Scientist: The target is a DUF427 domain-containing protein from Phyllobacteriaceae, possibly a single domain of it: MQQARPSPGFRRNPDKKITVAPHACAVTVSAGSTVLATTRQAKRLEEEGYPPVLYIPFDDIRFAALERTESKSHCPYKGDASYWRLAETGAAPDVMWAYEDPYEEMLAIKDHGAFYADRVTFEEH

The starting design is a 68-residue minibinder: GKKRKVFHDGKEYEMTAEEVRQMLREDYKPLITEKEINEALRLHEAGDVEALRAYLKKLQKKYRPPHQ

The two are predicted to dock like this:
């Protein structure tokens, strides 16, 4: 059953522009020698005033190399974010976030992960 | 209730105290505490627009993701 809720952020600020569109290139994400993701189905999120962010389908992410952390945050446009770090690294910083249950307006990024650009390497093909 | 000027998330609103409360709950629950909500309401009721603006920026930095 579909349970997405309308965003209170977009309700209060209907002029807010966040776009999500297919990213044309194949993408590989790695940390050092470890491949974290390989996809041809990345989505490009654009929000005015910020660099674009690639959102990668969970099916194309190597979750065995990642572990869920206790980090939490909330965006009134997207929803609650969950976070992951590299597996077996202790107190290392998070490298990936995701909106697992986003607001209705952001369903395009449901079950997609995004990586911190300063903590991983992106290669486009 | 009395509407007062509120600057939040780069936008200007006119809000009652109850509207401020609901905005904070919608934007930051379950992370935000009742203590933090009550402090924002205290500043709003005092009419201290600049202090409220600064406090709302502090809450945004605390609870919004550091990414997009």
């Amino acid at each position: 059953m579909q349970q997405a809720r309308p965003s209170p952020g977009f309700r209060r600020n209907p002029d807010k522009k966040i776009t999500v569109a297919p990213h044309a290139c194949a993408v590989t994400v790695s940390a050092g020698s470890t491949v974290l993701a390989t996809t041809r189905q990345a989505k490009r999120l654009e929000e005015e005033g910020y660099p674009p962010v690639l959102y990668i389908p969970f099916d194309d992410i190597r979750f065995a190399a990642l572990e869920r952390t206790e980090s939490k945050s909330h965006c009134p446009y997207k929803g609650d974010a969950s976070y992951w770090r590299l597996a077996e690294t202790g107190a290392a910083p998070d490298v990936m976030w995701a909106y697992e249950d986003p607001y209705e307006e952001m369903l395009a990024i449901k079950d997609h992960g995004a990586f911190y650009a300063d903590r991983v390497t992106f290669e486009e093909h | 209730g009395k509407k007062r000027k509120v600057f939040h998330d780069g936008k200007e609103y006119e809000m009652t105290a109850e509207e401020v409360r609901q905005m904070l709950r919608e934007d930051y629950k379950p992370l935000i505490t009742e203590k933090e909500i009550n402090e924002a309401l205290r500043l709003h009721e005092a009419g201290d627009v600049e202090a409220l603006r600064a406090y709302l920026k502090k809450l945004q930095k605390k609870y919004r993701p550091p990414h997009q």

How does it sit?

Colleague: Nothing here is measured in a lab: the structures and the effect of every substitution are computed predictions. On the binder's first helix, E26 forms salt bridges with target R11 and R12, and D27 with R12. Binder D9 and K11 hydrogen-bond to target Y77 and N13. The binder's tail runs past target S73, C75 and P76, setting H67 among the target's aromatic Y83, W97 and Y116.

Scientist: The first round tries D27V, in that first helix. What happens?

Colleague: Predicted affinity is lower. Valine still rests against target P76, but the salt bridge to R12 and a backbone hydrogen bond to H74 are gone. Packing alone seems not to replace the carboxylate.

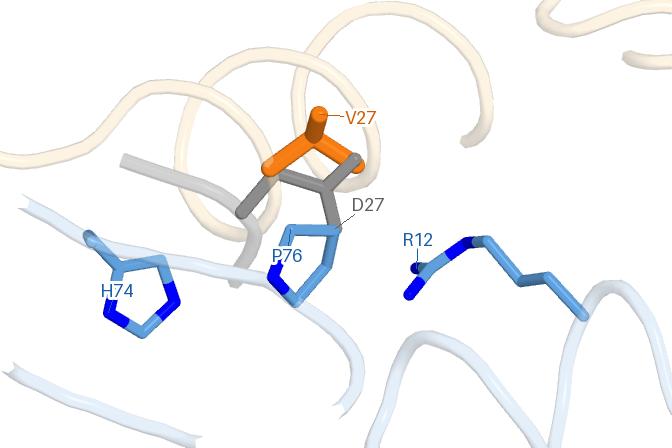
D27V beside target R12, H74 and P76, with the old side chain gray, the new one orange and target residues blue. Dashes in these pictures mark polar contacts in a single prediction; the text goes by what most predictions agree on, which may be fewer bonds.

Scientist: What about H67R, in the tail?

Colleague: It ranks lower. Histidine hydrogen-bonds to target Y83 and W97 and packs against both, as well as Y116, whereas arginine only grazes Y116. The pose shifts, and binder E26 loses both salt bridges. A long, charged chain probably fits poorly among these rings.

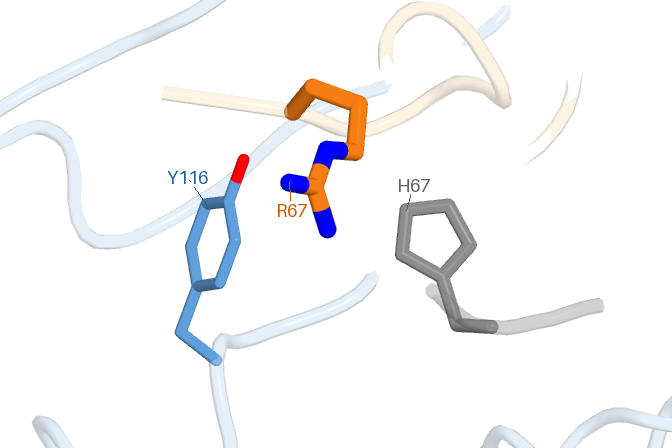
H67R near target Y116, with the old binder laid onto the new pose.

Scientist: And Y13E, on the binder's second strand?

Colleague: That is a poorer predicted binder. The tyrosine only brushes target R12 and N13, yet with glutamate no reliable binding position emerges. Such light contacts don't explain it; the ring may help support the binder's own fold.

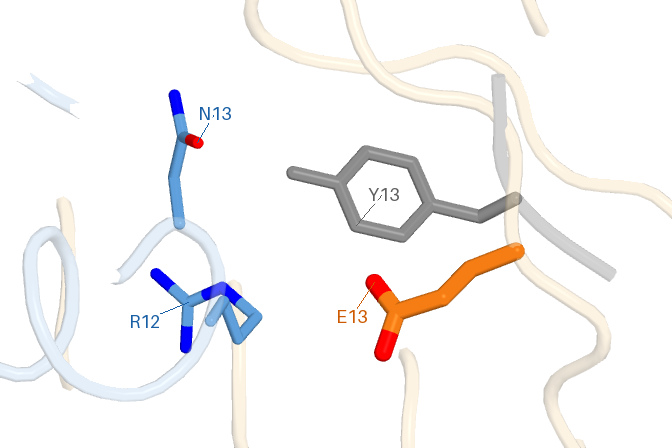
Y13E with target R12 and N13.

Scientist: How does H67Q fare?

Colleague: It comes out behind in the prediction. Glutamine lies against target Y50 instead of histidine's aromatic partners, and binder Q68 loses its Y50 contact and its backbone hydrogen bonds to target Y55 and K78. Being polar is apparently not enough here.

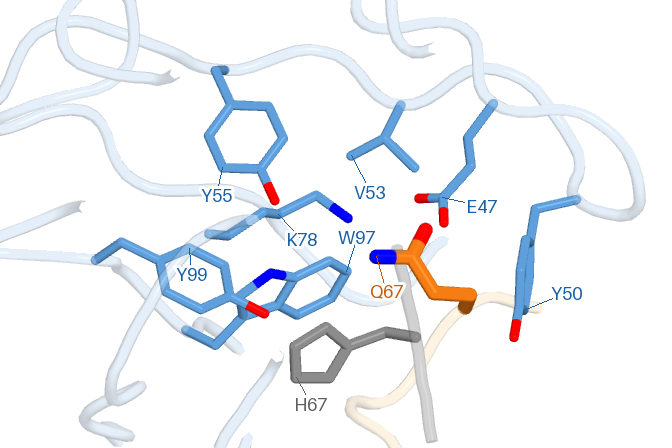
H67Q among target Y50, Y55, K78, W97 and Y99.

Scientist: What does K29R do, in the loop after the first helix?

Colleague: It is expected to enhance affinity. Lysine hardly reaches target H74, while arginine packs against it and forms a salt bridge with target D80. The charge is the same, so the longer reach and flat guanidinium group probably matter. Binder Y13 also gains a hydrogen bond to the backbone of target R12. This becomes the current lead, on which the next substitutions build.

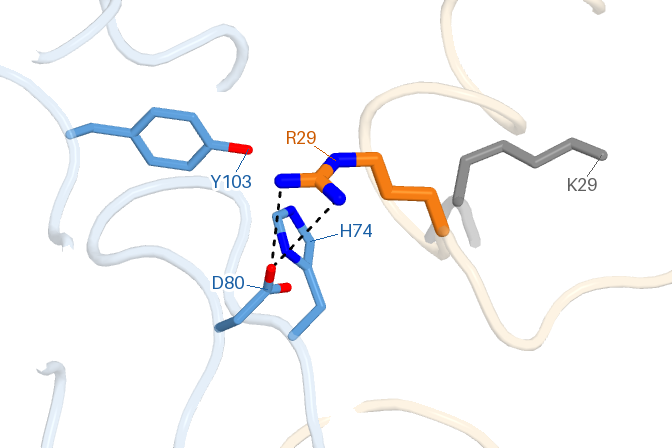
K29R with target H74, D80 and Y103.

Scientist: What comes of D27R?

Colleague: Predicted affinity is far lower than the current lead's. Aspartate pairs with target R12 and touches P76, but the arginine variant has no dependable pose. A bulky positive group facing R12 would plausibly be repelled.

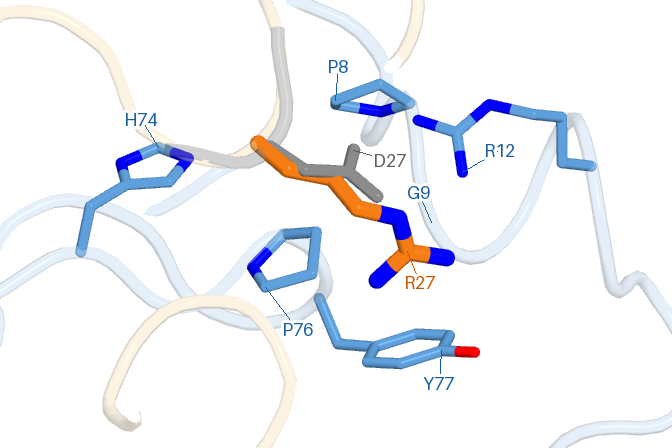
D27R laid onto the earlier design's pose, near target R12, H74 and P76.

Scientist: And D9I, in the loop between the binder's strands?

Colleague: It ranks lower. Isoleucine cannot keep aspartate's hydrogen bond to target Y77 and makes only glancing contact with P76. Binder Y13 also loses its bond to target R12. The site seems to prefer a polar partner.

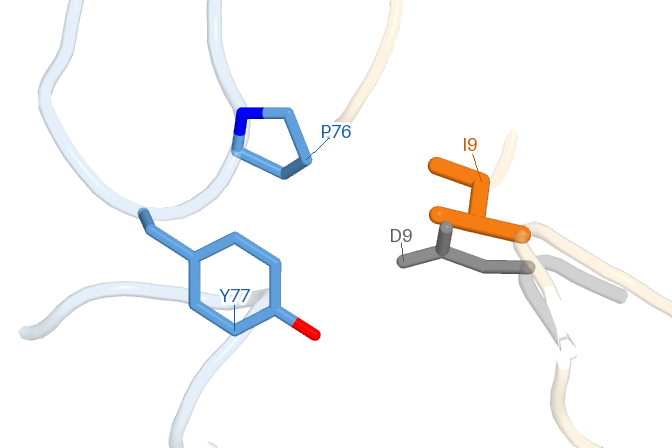
D9I beside target P76 and Y77.

Scientist: Back in the first helix, what about E26R?

Colleague: It falls far behind in the prediction. Packing on target P8 and a backbone hydrogen bond to H74 survive, but the salt bridges to R11 and R12 give way to a positive charge close to R12. Attraction likely turns into repulsion, and binder H67 also loses its bond to target Y83.

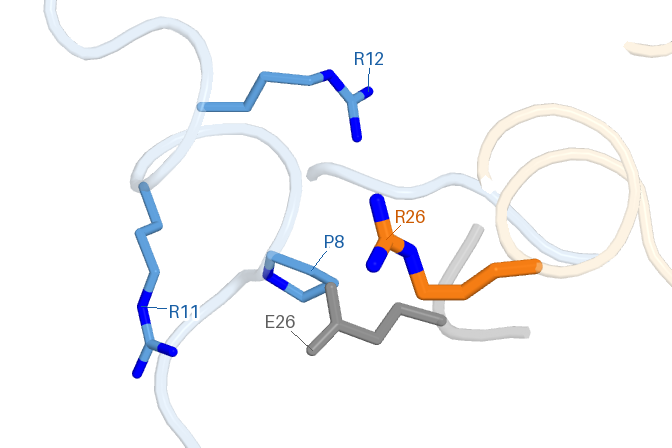
E26R facing target P8, R11 and R12.

Scientist: How about H8N, on the binder's first strand?

Colleague: That is a better predicted binder. Neither histidine nor asparagine keeps up any contact with the target, so the interface offers no explanation. An effect on the neighbouring loop is conceivable, but only a guess. H8N joins K29R in the current lead.

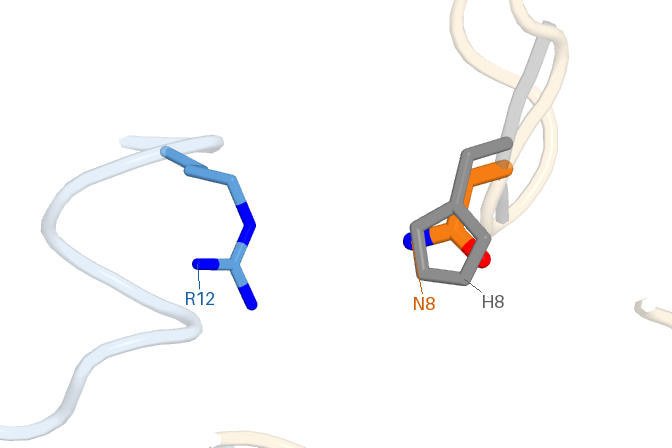
H8N with target R12.

Scientist: What is the effect of P65Q, in the tail?

Colleague: It is expected to reduce affinity. Proline nestles against target S73, H74 and C75, while glutamine just skims S73. Binder R64 loses target P76, and H67 its bond to Y83. Proline's rigid ring may both fill the space and hold the tail in shape.

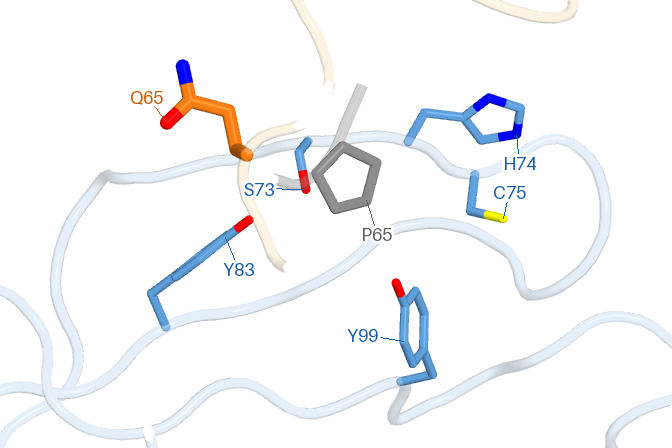
P65Q near target S73, H74 and C75.

Scientist: And next door, P66M?

Colleague: It ranks below the current lead. Proline lightly touches target Y83 and Y116, and methionine only Y116, so little changes directly. However, binder P65 and E26 lose contacts with target H74, which suggests that a more flexible tail seats less well.

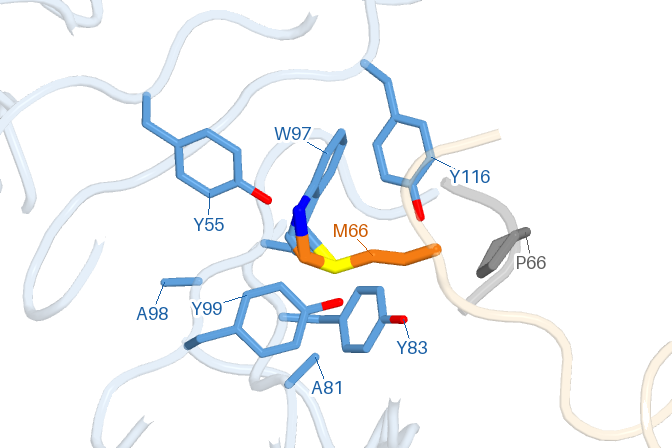
P66M with target Y83, W97, Y99 and Y116.

Scientist: Where does H67N land?

Colleague: Far behind in the prediction. In the current lead, histidine touches target Y83, W97, Y99 and Y116 and hydrogen-bonds to the first two. Asparagine retains only the packing on W97. Like arginine and glutamine, it lacks the ring that seems to allow packing and hydrogen bonding together.

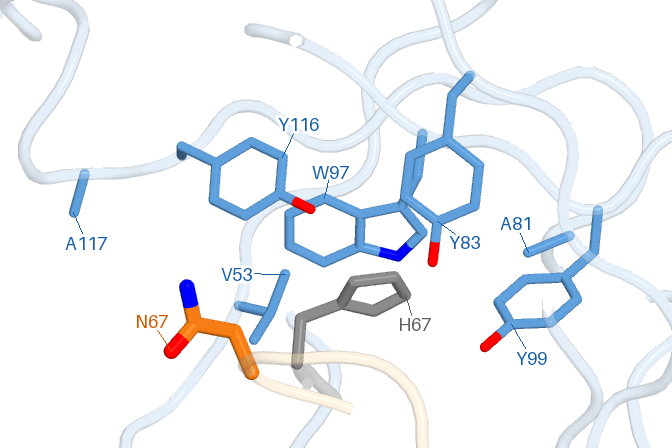
H67N among target Y83, W97, Y99 and Y116.

Scientist: What happens with D27S?

Colleague: It is a much poorer predicted binder. Serine keeps the contact with target P76 but not the salt bridge to R12, and binder R64 leaves P76 for a spot near target E47 and the like-charged K16. A small polar group appears unable to stand in for the charge.

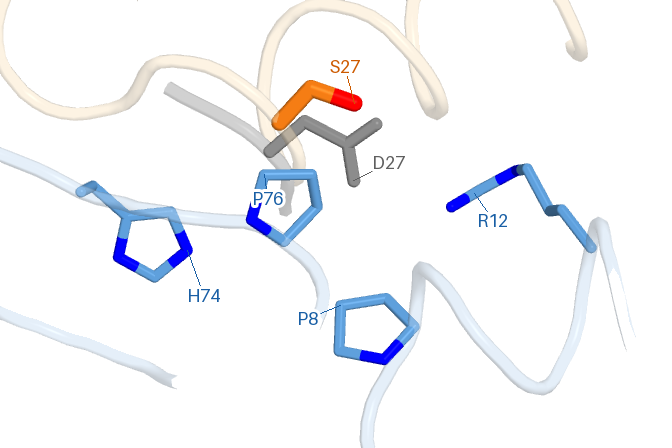
D27S beside target R12, H74 and P76.

Scientist: And D27L?

Colleague: Predicted affinity is far lower, and the binder finds no convincing placement. Leucine has no way to pair with target R12 as aspartate does. Valine, arginine, serine and leucine differ widely, but all lack the negative charge, making its loss the likeliest common cause.

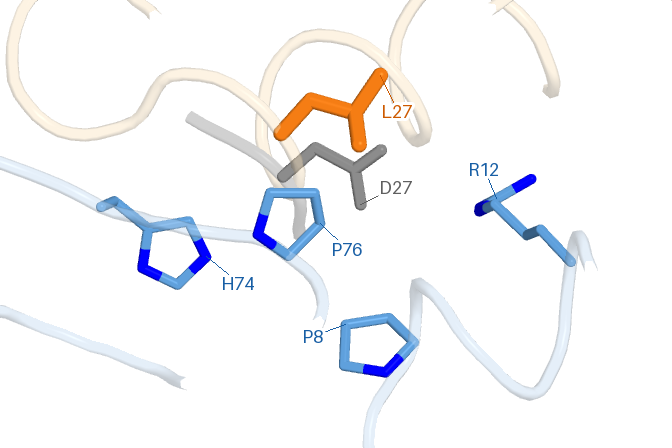
D27L near target R12, H74 and P76.

Scientist: How does D9G compare?

Colleague: It ranks lower. Aspartate only just touches target Y77 in the current lead, and glycine makes no lasting contact. That small change explains little, though both glycine and isoleucine remove a polar group that can bond to Y77.

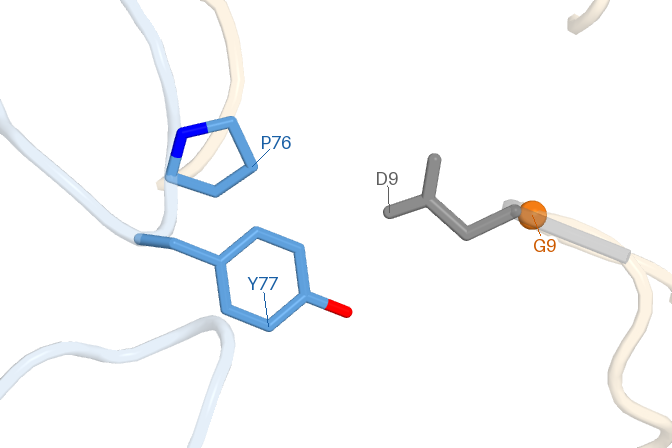
D9G with target P76 and Y77.

Scientist: What about P65A?

Colleague: That is expected to reduce affinity. Alanine forms a hydrogen bond with target H74, backbone to backbone, but gives up proline's packing on S73, H74 and C75. The bond seemingly doesn't make up for the ring.

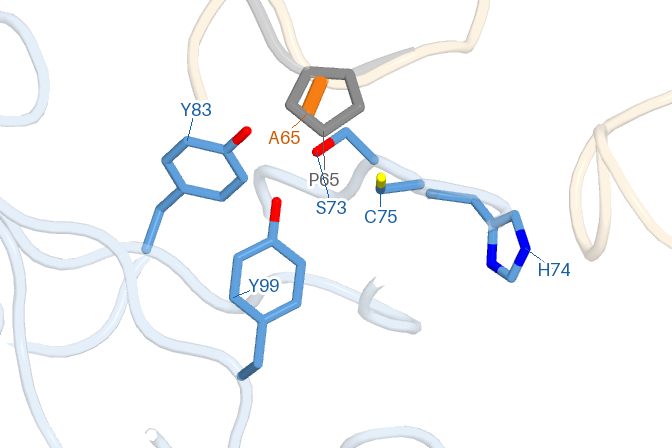
P65A beside target S73, H74 and C75.

Scientist: And Q60D, in the binder's third helix?

Colleague: It comes out far ahead in the prediction. Neither residue holds a steady contact with the target, and the only interface change is that binder P65 stops packing on target H74, so contacts don't account for the gain. The acid might interact with the binder's own nearby lysines and arginine, but that is speculation. Q60D is added to the current lead.

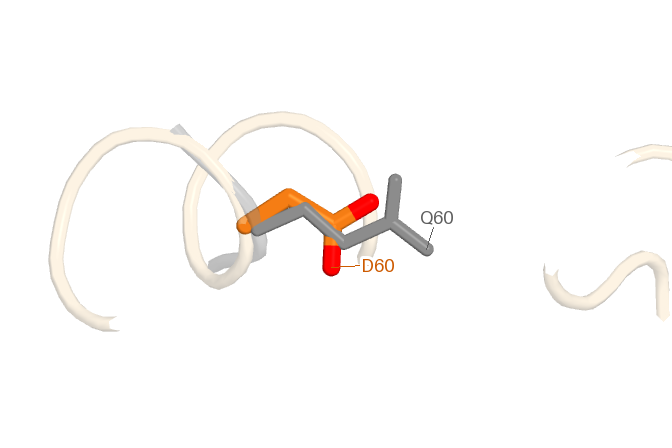
Q60D, with no target residue close enough to be drawn.

Scientist: What does P65Y give?

Colleague: A far poorer predicted binder. Proline packs on target S73 and C75, and tyrosine keeps only C75. Binder K11, E26 and H67 lose hydrogen bonds to target N13, H74 and Y83, respectively. With small, polar and aromatic replacements all ranking lower, proline's particular shape probably matters.

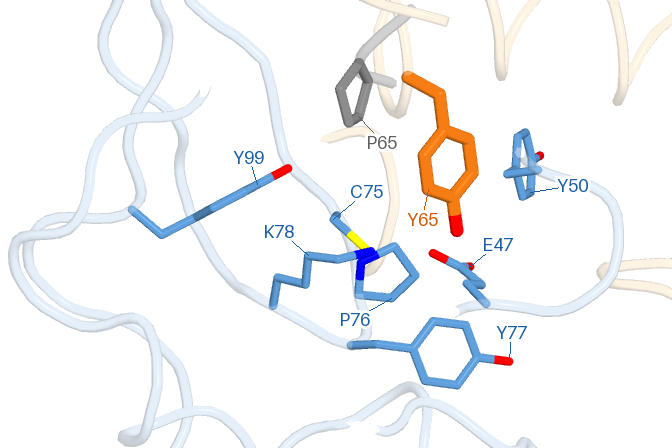
P65Y near target C75, P76, Y77 and K78.

Scientist: Which design is best overall?

Colleague: The one carrying H8N+K29R+Q60D, which ranks far higher than the start and has a confidently predicted interface: GKKRKVFNDGKEYEMTAEEVRQMLREDYRPLITEKEINEALRLHEAGDVEALRAYLKKLDKKYRPPHQ

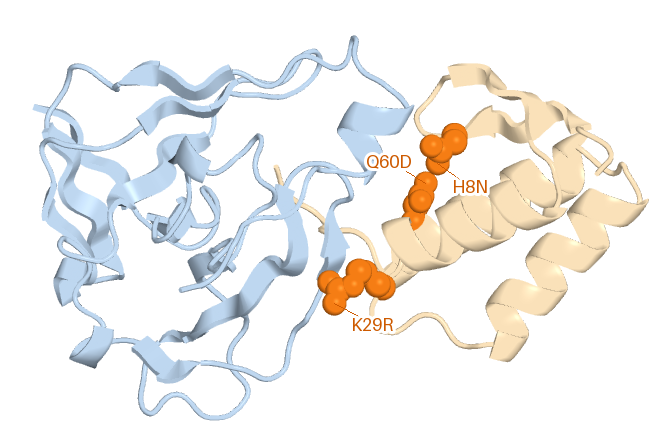
The whole final complex, with the target pale blue, the binder pale orange and side chains that differ from the start as orange spheres.

Scientist: So what does this target want from a binder?

Colleague: The predictions favor acids at binder positions 26 and 27, facing the target's R11 and R12 patch, and arginine at 29, reaching target H74 and D80. In the tail, they favor prolines at 65 and 66 and histidine at 67, bonding and packing within the target's aromatic cluster. Aspartate at 9, by target Y77, and tyrosine at 13, by target R12, are worth keeping. Asparagine at 8 and aspartate at 60 also raise predicted affinity, for reasons the contacts leave open. The predictions argue against positive charge at 26 or 27, neutral side chains at 27, and replacing the tail's prolines or histidine.